Side-chain changes in a minibinder against Imm1

The starting design is a 94-residue minibinder that lays two helices across Imm1, the immunity protein of a predicted polymorphic toxin system from Actinokineospora.

Target sequence: MTDDIPPITHLGFISMDTIPTGTDLVKEVRALNAAGVEIPWMWVLTEERMDFSDEAQPALAFGVHNEVGAVQWQIGGETFLPVGGANPEWVAYWLAGFHESYMRPHTEVTVETALSAVAEFLETRRRPTCVEWRRGESLVEALEGAD

Starting binder sequence: SKKKMRKSIKKSARDLIKALEEKGDNISENDIAIIQFFVNVDVYDIFLVDDDDEELLDLVDEVNSITSDEDFNSESFKEVIKILKKILKRLEKL

Computed backbone of the complex, before any changes:
């Protein structure tokens, strides 16, 4: 037995194939954020149900914190970061506002850019072109850098 | 920033385990996905990416085996909670 049907923003993993008809994810995230959020929120968006064993499955991790947004594209065990991503250090982001995790350095952009990336991924099912992407540092290197 | 991130993930682990215990039998597929994210991303990235910790890796694999099982149920969930506590205990030594 589960709770009442939660708002889509309270699902940390969102599959395009299971978004209810009539639900506008970008509008829901924008509405949540416009009310003012004290902590940064993040989500992981995939075309099909998230499968942690499938390295070929592309995933867009995105987040909002008022005027700040964050994006990260993951595919094939590689992480792609937005060119010009602003944060010099790791930043705490809460998955669905619930589970404290993080965004790595150089993932923060404007909230408008982050939401545009989400909208494009939803529309095209391909890596958003409204963001200029670069290959991120290795995870080992990123962990050594920002202390 | 490894030390800072390890401290952050340990705190997050304690909070997650407490929250999952409070759900009891009312867990959802989203809760299971969050558990998978925790072990495959948070724990793996911060504690296993450059470290050969076979004990921790075995615990991560055990969580993955249970949470991917088609027959996942409340007994399975209780076992996952026990394993998450073992993971936390291991992380606290690191």
């Amino acid at each position: 037995m589960t709770d009442d049907i939660p708002p889509i923003t309270h699902l940390g993993f969102i599959s395009m194939d299971t978004i209810p008809t009539g639900t506008d994810l970008v509008k829901e995230v924008r509405a949540l954020n416009a009310a003012g959020v004290e902590i940064p929120w993040m989500w992981v968006l995939t075309e099909e149900r998230m499968d942690f064993s499938d390295e070929a499955q592309p995933a867009l991790a995105f987040g909002v914190h008022n005027e700040v947004g964050a994006v990260q594209w993951q595919i094939g065990g590689e992480t792609f970061l937005p060119v010009g991503g602003a944060n010099p250090e790791w930043v705490a982001y809460w998955l669905a506002g619930f589970h404290e995790s993080y965004m790595r350095p150089h993932t923060e952009v404007t909230v408008e850019t982050a939401l545009s990336a989400v909208a494009e991924f939803l529309e095209t099912r391909r890596r958003p072109t409204c963001v200029e992407w670069r290959r991120g540092e290795s995870l080992v290197e990123a962990l050594e850098g920002a202390d | 920033s490894k030390k800072k991130m390890r401290k952050s993930i340990k705190k997050s682990a304690r909070d997650l385990i407490k929250a999952l215990e409070e759900k009891g039998d009312n867990i959802s597929e989203n809760d299971i996905a969050i558990i998978q994210f925790f072990v495959n991303v948070d724990v793996y990235d911060i504690f296993l990416v450059d470290d050969d910790d076979e004990e921790l890796l075995d615990l991560v694999d055990e969580v993955n085996s249970i949470t991917s099982d088609e027959d996942f149920n409340s007994e399975s969930f209780k076992e996952v909670i026990k394993i998450l506590k073992k993971i936390l205990k291991r992380l606290e030594k690191l």

The binder's first helix follows target residues Phe98 to Tyr102. Its second meets the same stretch and also covers target Phe13 and Phe52, while a later loop rests on the target helix bearing Leu139 and Val140. All structures and binding outcomes here come from computation rather than experiment. Each step mutates the best design so far, and only improvements are carried forward.

The first step, p.Glu29Leu/p.Val41Leu, replaces a glutamate grazing target Arg49 and a valine against target Phe52. Predicted binding is reduced. Leu41 still meets Phe52, but Leu29 has no stable partner, so the added hydrophobic surface seems to buy nothing.

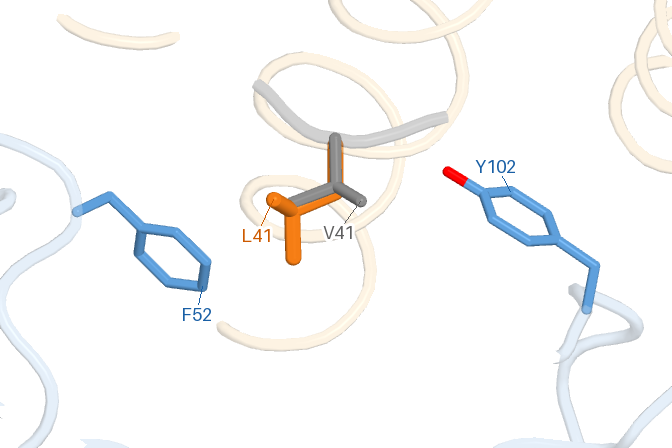
Mutation p.Val41Leu near target Phe52 and Tyr102, with the old side chain gray, the new one orange and target residues blue. In every panel, a dashed line is a polar contact in that particular model; only those that persist from model to model count as bonds in the text.

In p.Leu16Asn/p.Val49Leu, the original leucine touches target His99, and the valine target Leu139 and Val140. Grafting on this pair greatly loosens the modelled grip. Asn16 hydrogen-bonds to His99 and Leu49 keeps its partners, but the first helix loses contacts with target Tyr102 and Leu143, which may outweigh the new bonding.

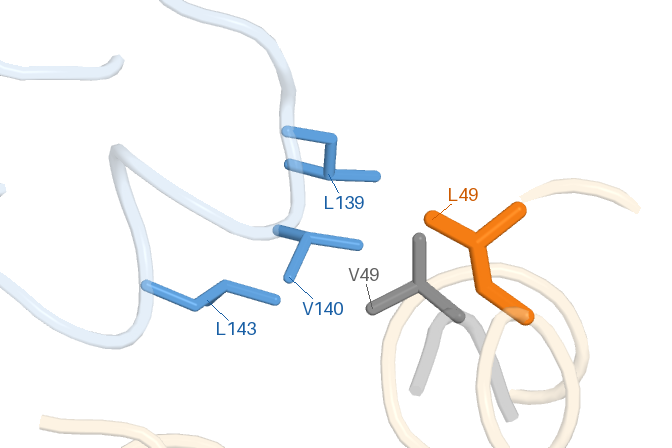
Mutation p.Val49Leu near target Leu139, Val140 and Leu143.

Next, p.Asp42Gln/p.Asp45Ser alters hydrogen-bonding residues: Asp42 engages target His99 and Ser101, and Asp45 target Tyr102. Should the binder carry both mutations, its affinity is expected to fall. Gln42 keeps His99 but trades Ser101 for the backbone of target Glu100, and Ser45 loses the Tyr102 bond. The carboxylates probably suit these target hydroxyls better.

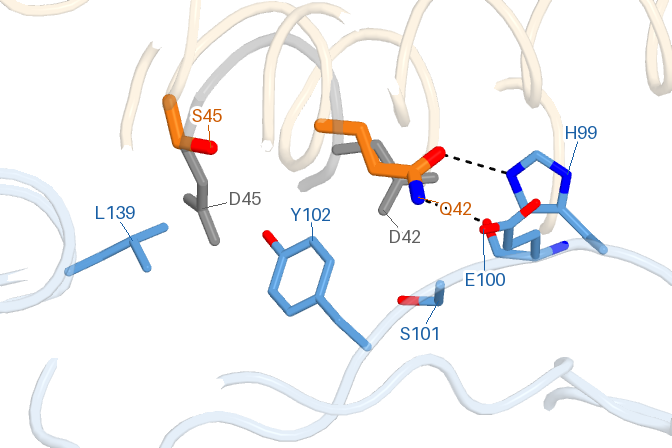
Mutations p.Asp42Gln/p.Asp45Ser with target His99, Ser101 and Tyr102.

The pair p.Ala19Leu/p.Asn30Phe changes an alanine on target Phe98 and an asparagine that touches target Leu11 and bonds to the backbone of target Gly12. Computed binding drops sharply. Both new residues keep the packing, but the Phe30 ring cannot supply that hydrogen bond, a plausible part of the cost.

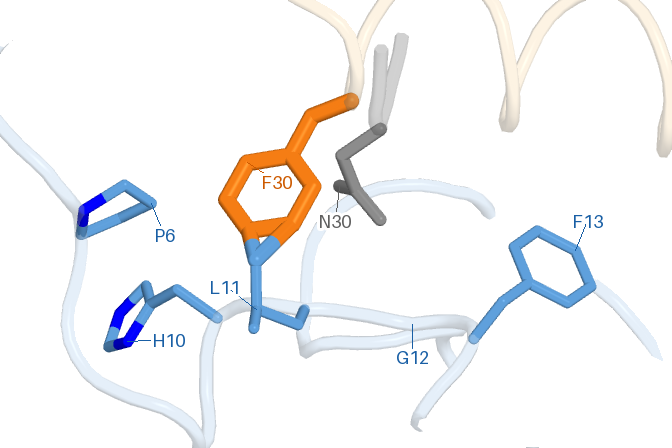
Mutation p.Asn30Phe beside target Leu11, Gly12 and Phe13.

With p.Ser12Tyr/p.Leu16Met, the affected residues are a serine bonded to the backbone of target Glu100 and the leucine on target His99. The predicted grip becomes much looser. Tyr12 bonds to His99 instead, and Met16 has no lasting contact, suggesting that the bulky ring intrudes on its neighbour's place.

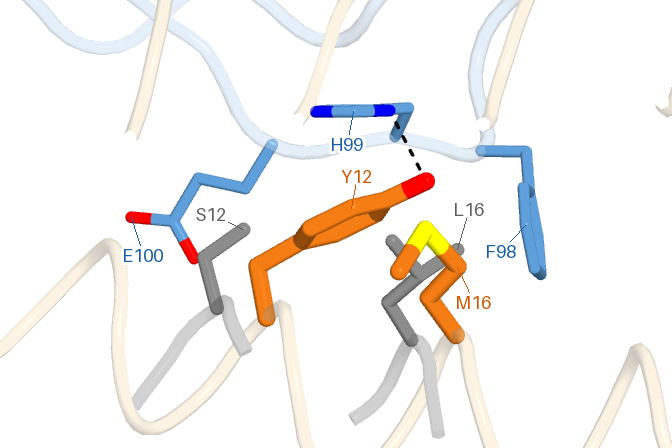
Mutations p.Ser12Tyr/p.Leu16Met along target Phe98, His99 and Glu100.

Binder Ser1 lies against target Asp147, and binder Gln36 against target Phe52. With p.Ser1Arg/p.Gln36Leu, affinity is expected to fall. Both replacements keep the same partners, so the contacts leave this result unexplained.

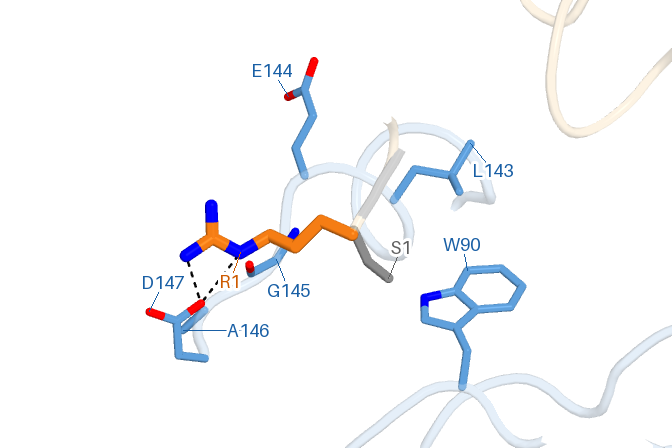
Mutation p.Ser1Arg near target Trp90 and Asp147.

The step p.Ser12Ala/p.Asp42Ile replaces the serine bonded to target Glu100 and the aspartate bonded to target His99 and Ser101. Predicted binding is greatly reduced. The variant cannot be placed reliably on the target, so its contacts are unknown, although neither new side chain could make the original hydrogen bonds.

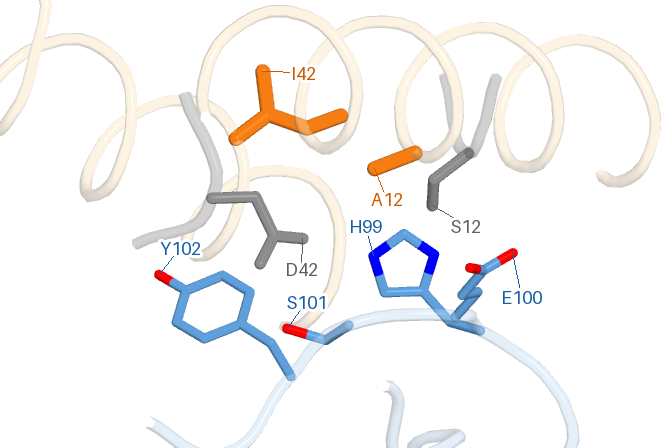
Mutations p.Ser12Ala/p.Asp42Ile, laid onto the earlier design's pose, with target His99 to Tyr102.

In p.Lys11Arg/p.Phe37Tyr, the original lysine forms a salt bridge with target Glu100, and the phenylalanine sits among target Phe13, Phe52, Leu95, His99 and Ser101. Adding the pair improves the modelled grip, and both mutations are carried forward. Arg11 keeps the bridge, Tyr37 gives up His99 and Ser101, and binder Glu29 gains a salt bridge to target Arg49. Better charge pairing may contribute, but neither mutation is tested alone.

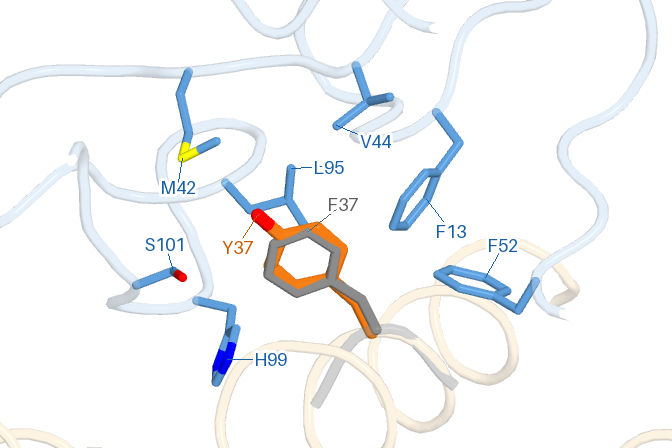
Mutation p.Phe37Tyr among target Phe13, Phe52, Leu95 and His99.

Binder Leu16 rests on target His99, and binder Ala33 on target Phe13. Should the design carry p.Leu16Asp/p.Ala33Asp, its predicted affinity falls steeply. Asp16 hydrogen-bonds to His99 and Asp33 forms a salt bridge with target Arg49, yet stripping water from these charges probably costs more than the new bonds return.

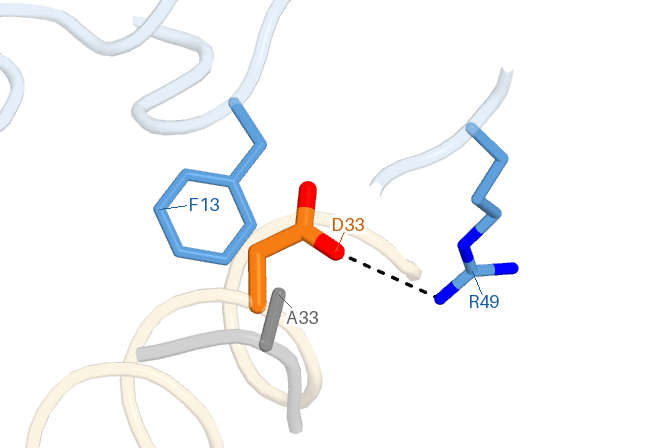
Mutation p.Ala33Asp beside target Phe13 and Arg49.

The step p.Asn30Glu/p.Ala33Leu/p.Tyr37Phe changes the asparagine at target Leu11 and Gly12, the alanine on target Phe13, and the tyrosine among target Phe13, Phe52 and Leu95. Computed binding improves, making this the best design so far. Glu30 preserves the backbone bond, Leu33 offers Phe13 a larger nonpolar side chain, and Phe37 regains target His99 and Ser101. Fuller packing is a likely reason, though the credit cannot be divided.

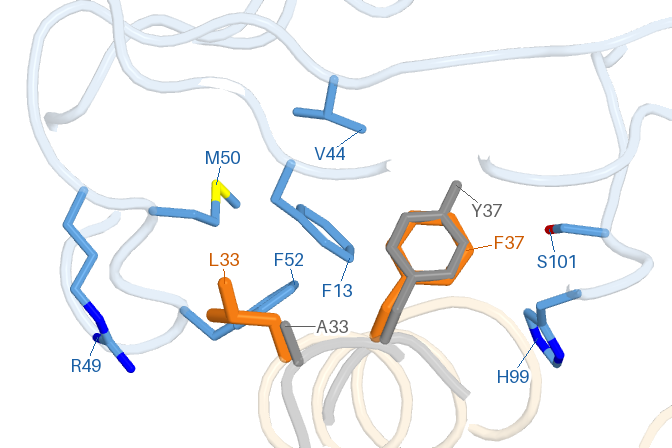
Mutations p.Ala33Leu/p.Tyr37Phe with target Phe13, Phe52, His99 and Ser101.

Next, p.Lys4Leu/p.Arg11Gln/p.Leu16Met replaces a lysine brushing target Glu89 and Asp147, the arginine paired with target Glu100, and the leucine on target His99. Together they loosen the predicted grip. Met16 still reaches His99, but Leu4 and Gln11 make no persistent contact, and the missing salt bridge may matter.

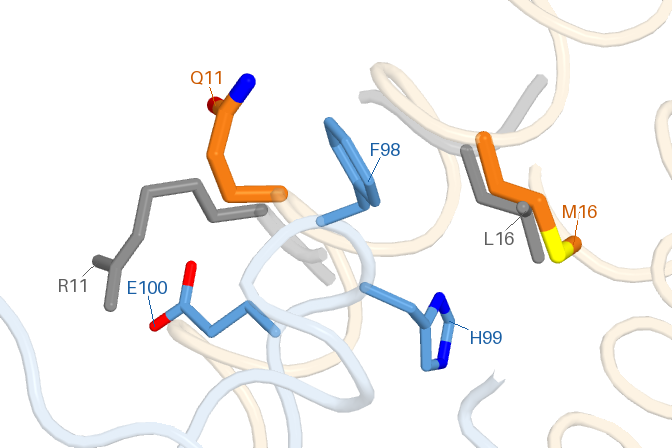
Mutations p.Arg11Gln/p.Leu16Met near target Phe98, His99 and Glu100.

Binder Glu29, Leu33 and Phe38 meet target Arg49, Phe13 and His99, respectively. With p.Glu29Tyr/p.Leu33Val/p.Phe38Trp, affinity is expected to fall substantially. Those partners remain and Val33 adds target Phe52, but Tyr29 cannot form the salt bridge. That loss, along with the first helix's lost contacts with target Leu143, could explain the decline.

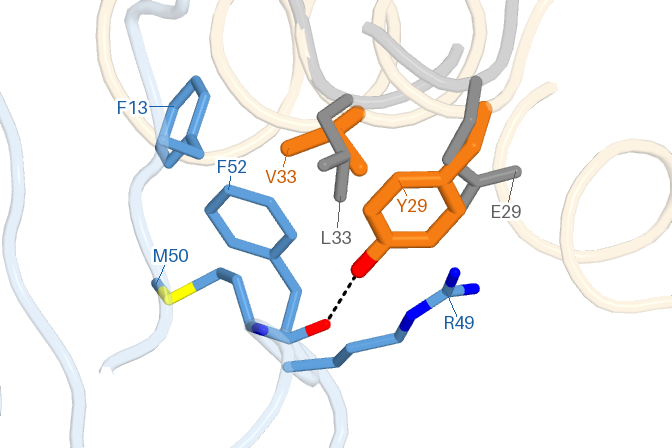
Mutations p.Glu29Tyr/p.Leu33Val with target Phe13, Arg49 and Phe52.

The pair p.Phe37Thr/p.Val49Lys exchanges the ring nestled among target Phe13, Phe52 and Leu95 and the valine on target Leu139 and Val140. Modelled binding is much weaker. Both new residues only skim the target, consistent with threonine being too small for its site and lysine too polar for its patch.

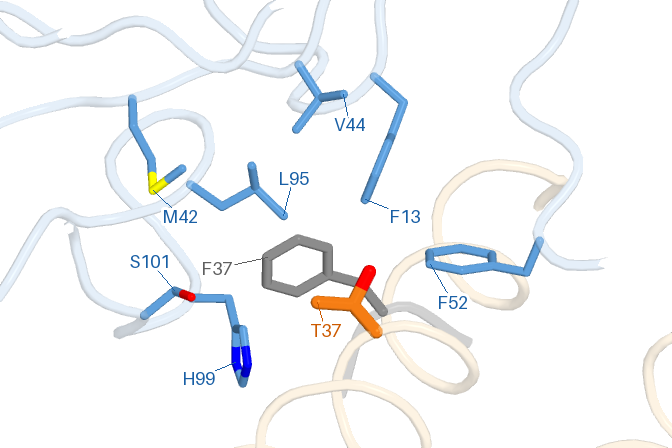
Mutation p.Phe37Thr among target Phe13, Phe52 and Leu95.

In p.Met5Phe/p.Glu29Arg, the original methionine touches target Trp90, Tyr102 and Leu143, while the glutamate pairs with target Arg49. Grafting these onto the best design so far loosens its computed grip. Phe5 retains only Trp90, and Arg29 puts a positive charge beside Arg49, so poorer fit and repulsion may both contribute.

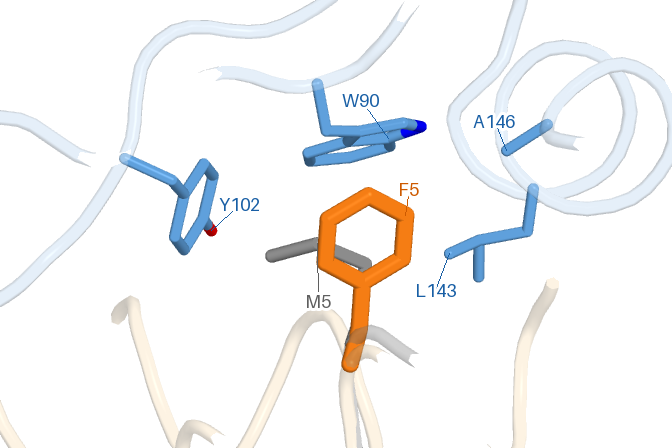
Mutation p.Met5Phe near target Trp90, Tyr102 and Leu143.

Binder Glu30 bonds to the backbone of target Gly12, and binder Leu33 covers target Phe13. Should the design carry p.Glu30Val/p.Leu33Phe, its predicted affinity falls. Phe33 reaches target Arg49 as well as Phe13, but Val30 scarcely meets the target loop, again suggesting that the backbone bond is useful.

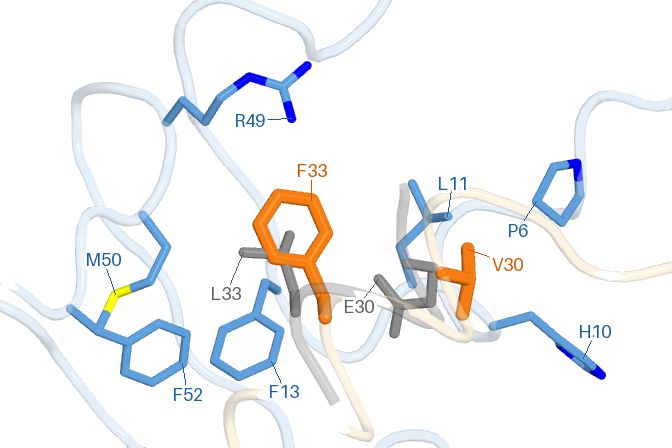
Mutations p.Glu30Val/p.Leu33Phe with target Leu11, Phe13 and Arg49.

The step p.Glu29Asp/p.Glu30Asp shortens the glutamates that engage target Arg49 and Gly12. Predicted binding is essentially unchanged, so the glutamates stay. Asp29 keeps the salt bridge, and Asp30 bonds to the backbones of target Gly12 and Phe13. These sites appear to tolerate a shorter reach when the chemistry is preserved.

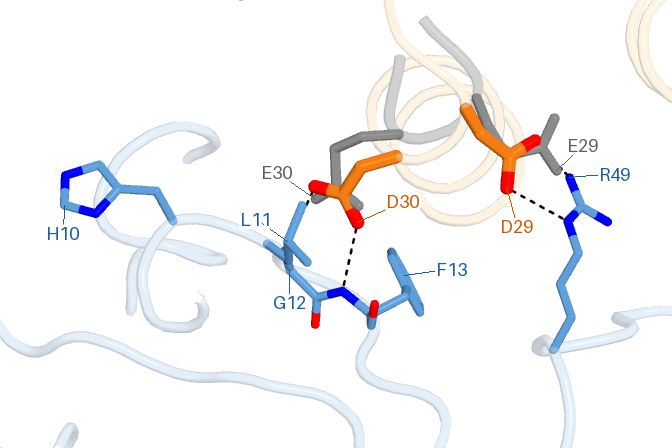
Mutations p.Glu29Asp/p.Glu30Asp beside target Gly12, Phe13 and Arg49.

Next, p.Glu29His/p.Leu33Ile/p.Gln36Phe alters residues facing target Arg49, Phe13 and Phe52, respectively. The combination greatly loosens the modelled grip. His29 replaces the salt bridge with a hydrogen bond, and Ile33 and Phe36 both touch Phe52 while binder Asn40 loses it. Weaker charge pairing and local crowding are possible causes.

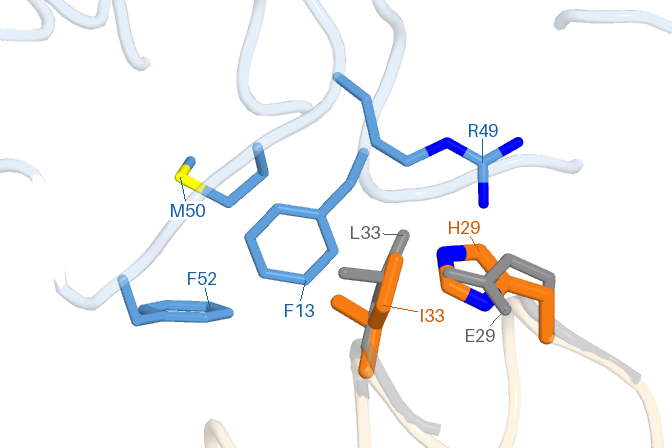
Mutations p.Glu29His/p.Leu33Ile near target Phe13, Arg49 and Phe52.

Binder Leu16 and Phe38 lie against target His99, and binder Ala19 against target Phe98. With p.Leu16Ile/p.Ala19Ser/p.Phe38Leu, affinity is expected to fall. Ile16 holds its contact, but Ser19 and Leu38 disengage, which probably leaves this target strand less well covered.

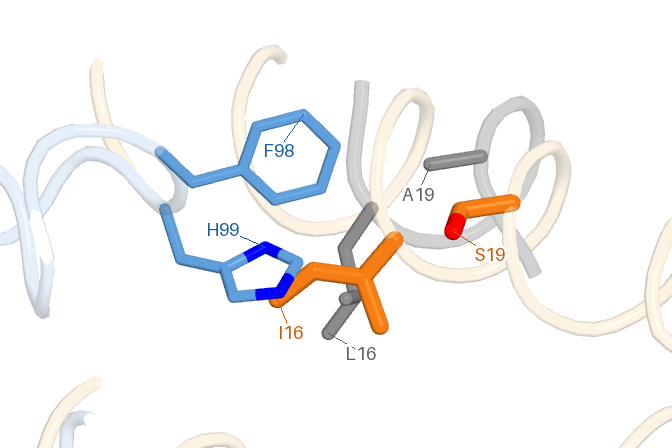
Mutations p.Leu16Ile/p.Ala19Ser along target Phe98 and His99.

The best design overall is p.Lys11Arg/p.Asn30Glu/p.Ala33Leu, with position 37 returned to phenylalanine. It is predicted to bind far better than the starting design, and its interface is modelled with confidence.

Final binder sequence: SKKKMRKSIKRSARDLIKALEEKGDNISEEDILIIQFFVNVDVYDIFLVDDDDEELLDLVDEVNSITSDEDFNSESFKEVIKILKKILKRLEKL

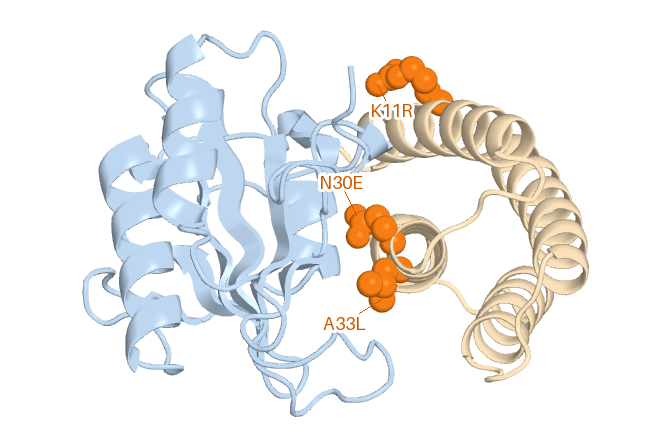
The final complex, with the target pale blue, the binder pale orange and the side chains of p.Lys11Arg/p.Asn30Glu/p.Ala33Leu as orange spheres.

Because the mutations come in groups, preferences at single positions remain inferences. The predictions favor a nonpolar centre on the binder: an aromatic ring at 37 among target Phe13, Phe52 and Leu95, leucine at 33 on target Phe13, and Leu16 and Phe38 on target His99. Binder Met5 and Val49 extend this packing to the target helix.

Around that centre, they favor matched polar groups: a positive residue at binder position 11 for target Glu100, an acid at 29 for target Arg49, and a hydrogen-bonding side chain at 30 for the backbone of target Gly12. A small serine at 12 and aspartates at 42 and 45 suit the target stretch from His99 to Tyr102. The predictions disfavor placing acids at 16 and 33, shrinking 37, adding bulk at 12, and exchanging these polar partners for hydrophobic side chains.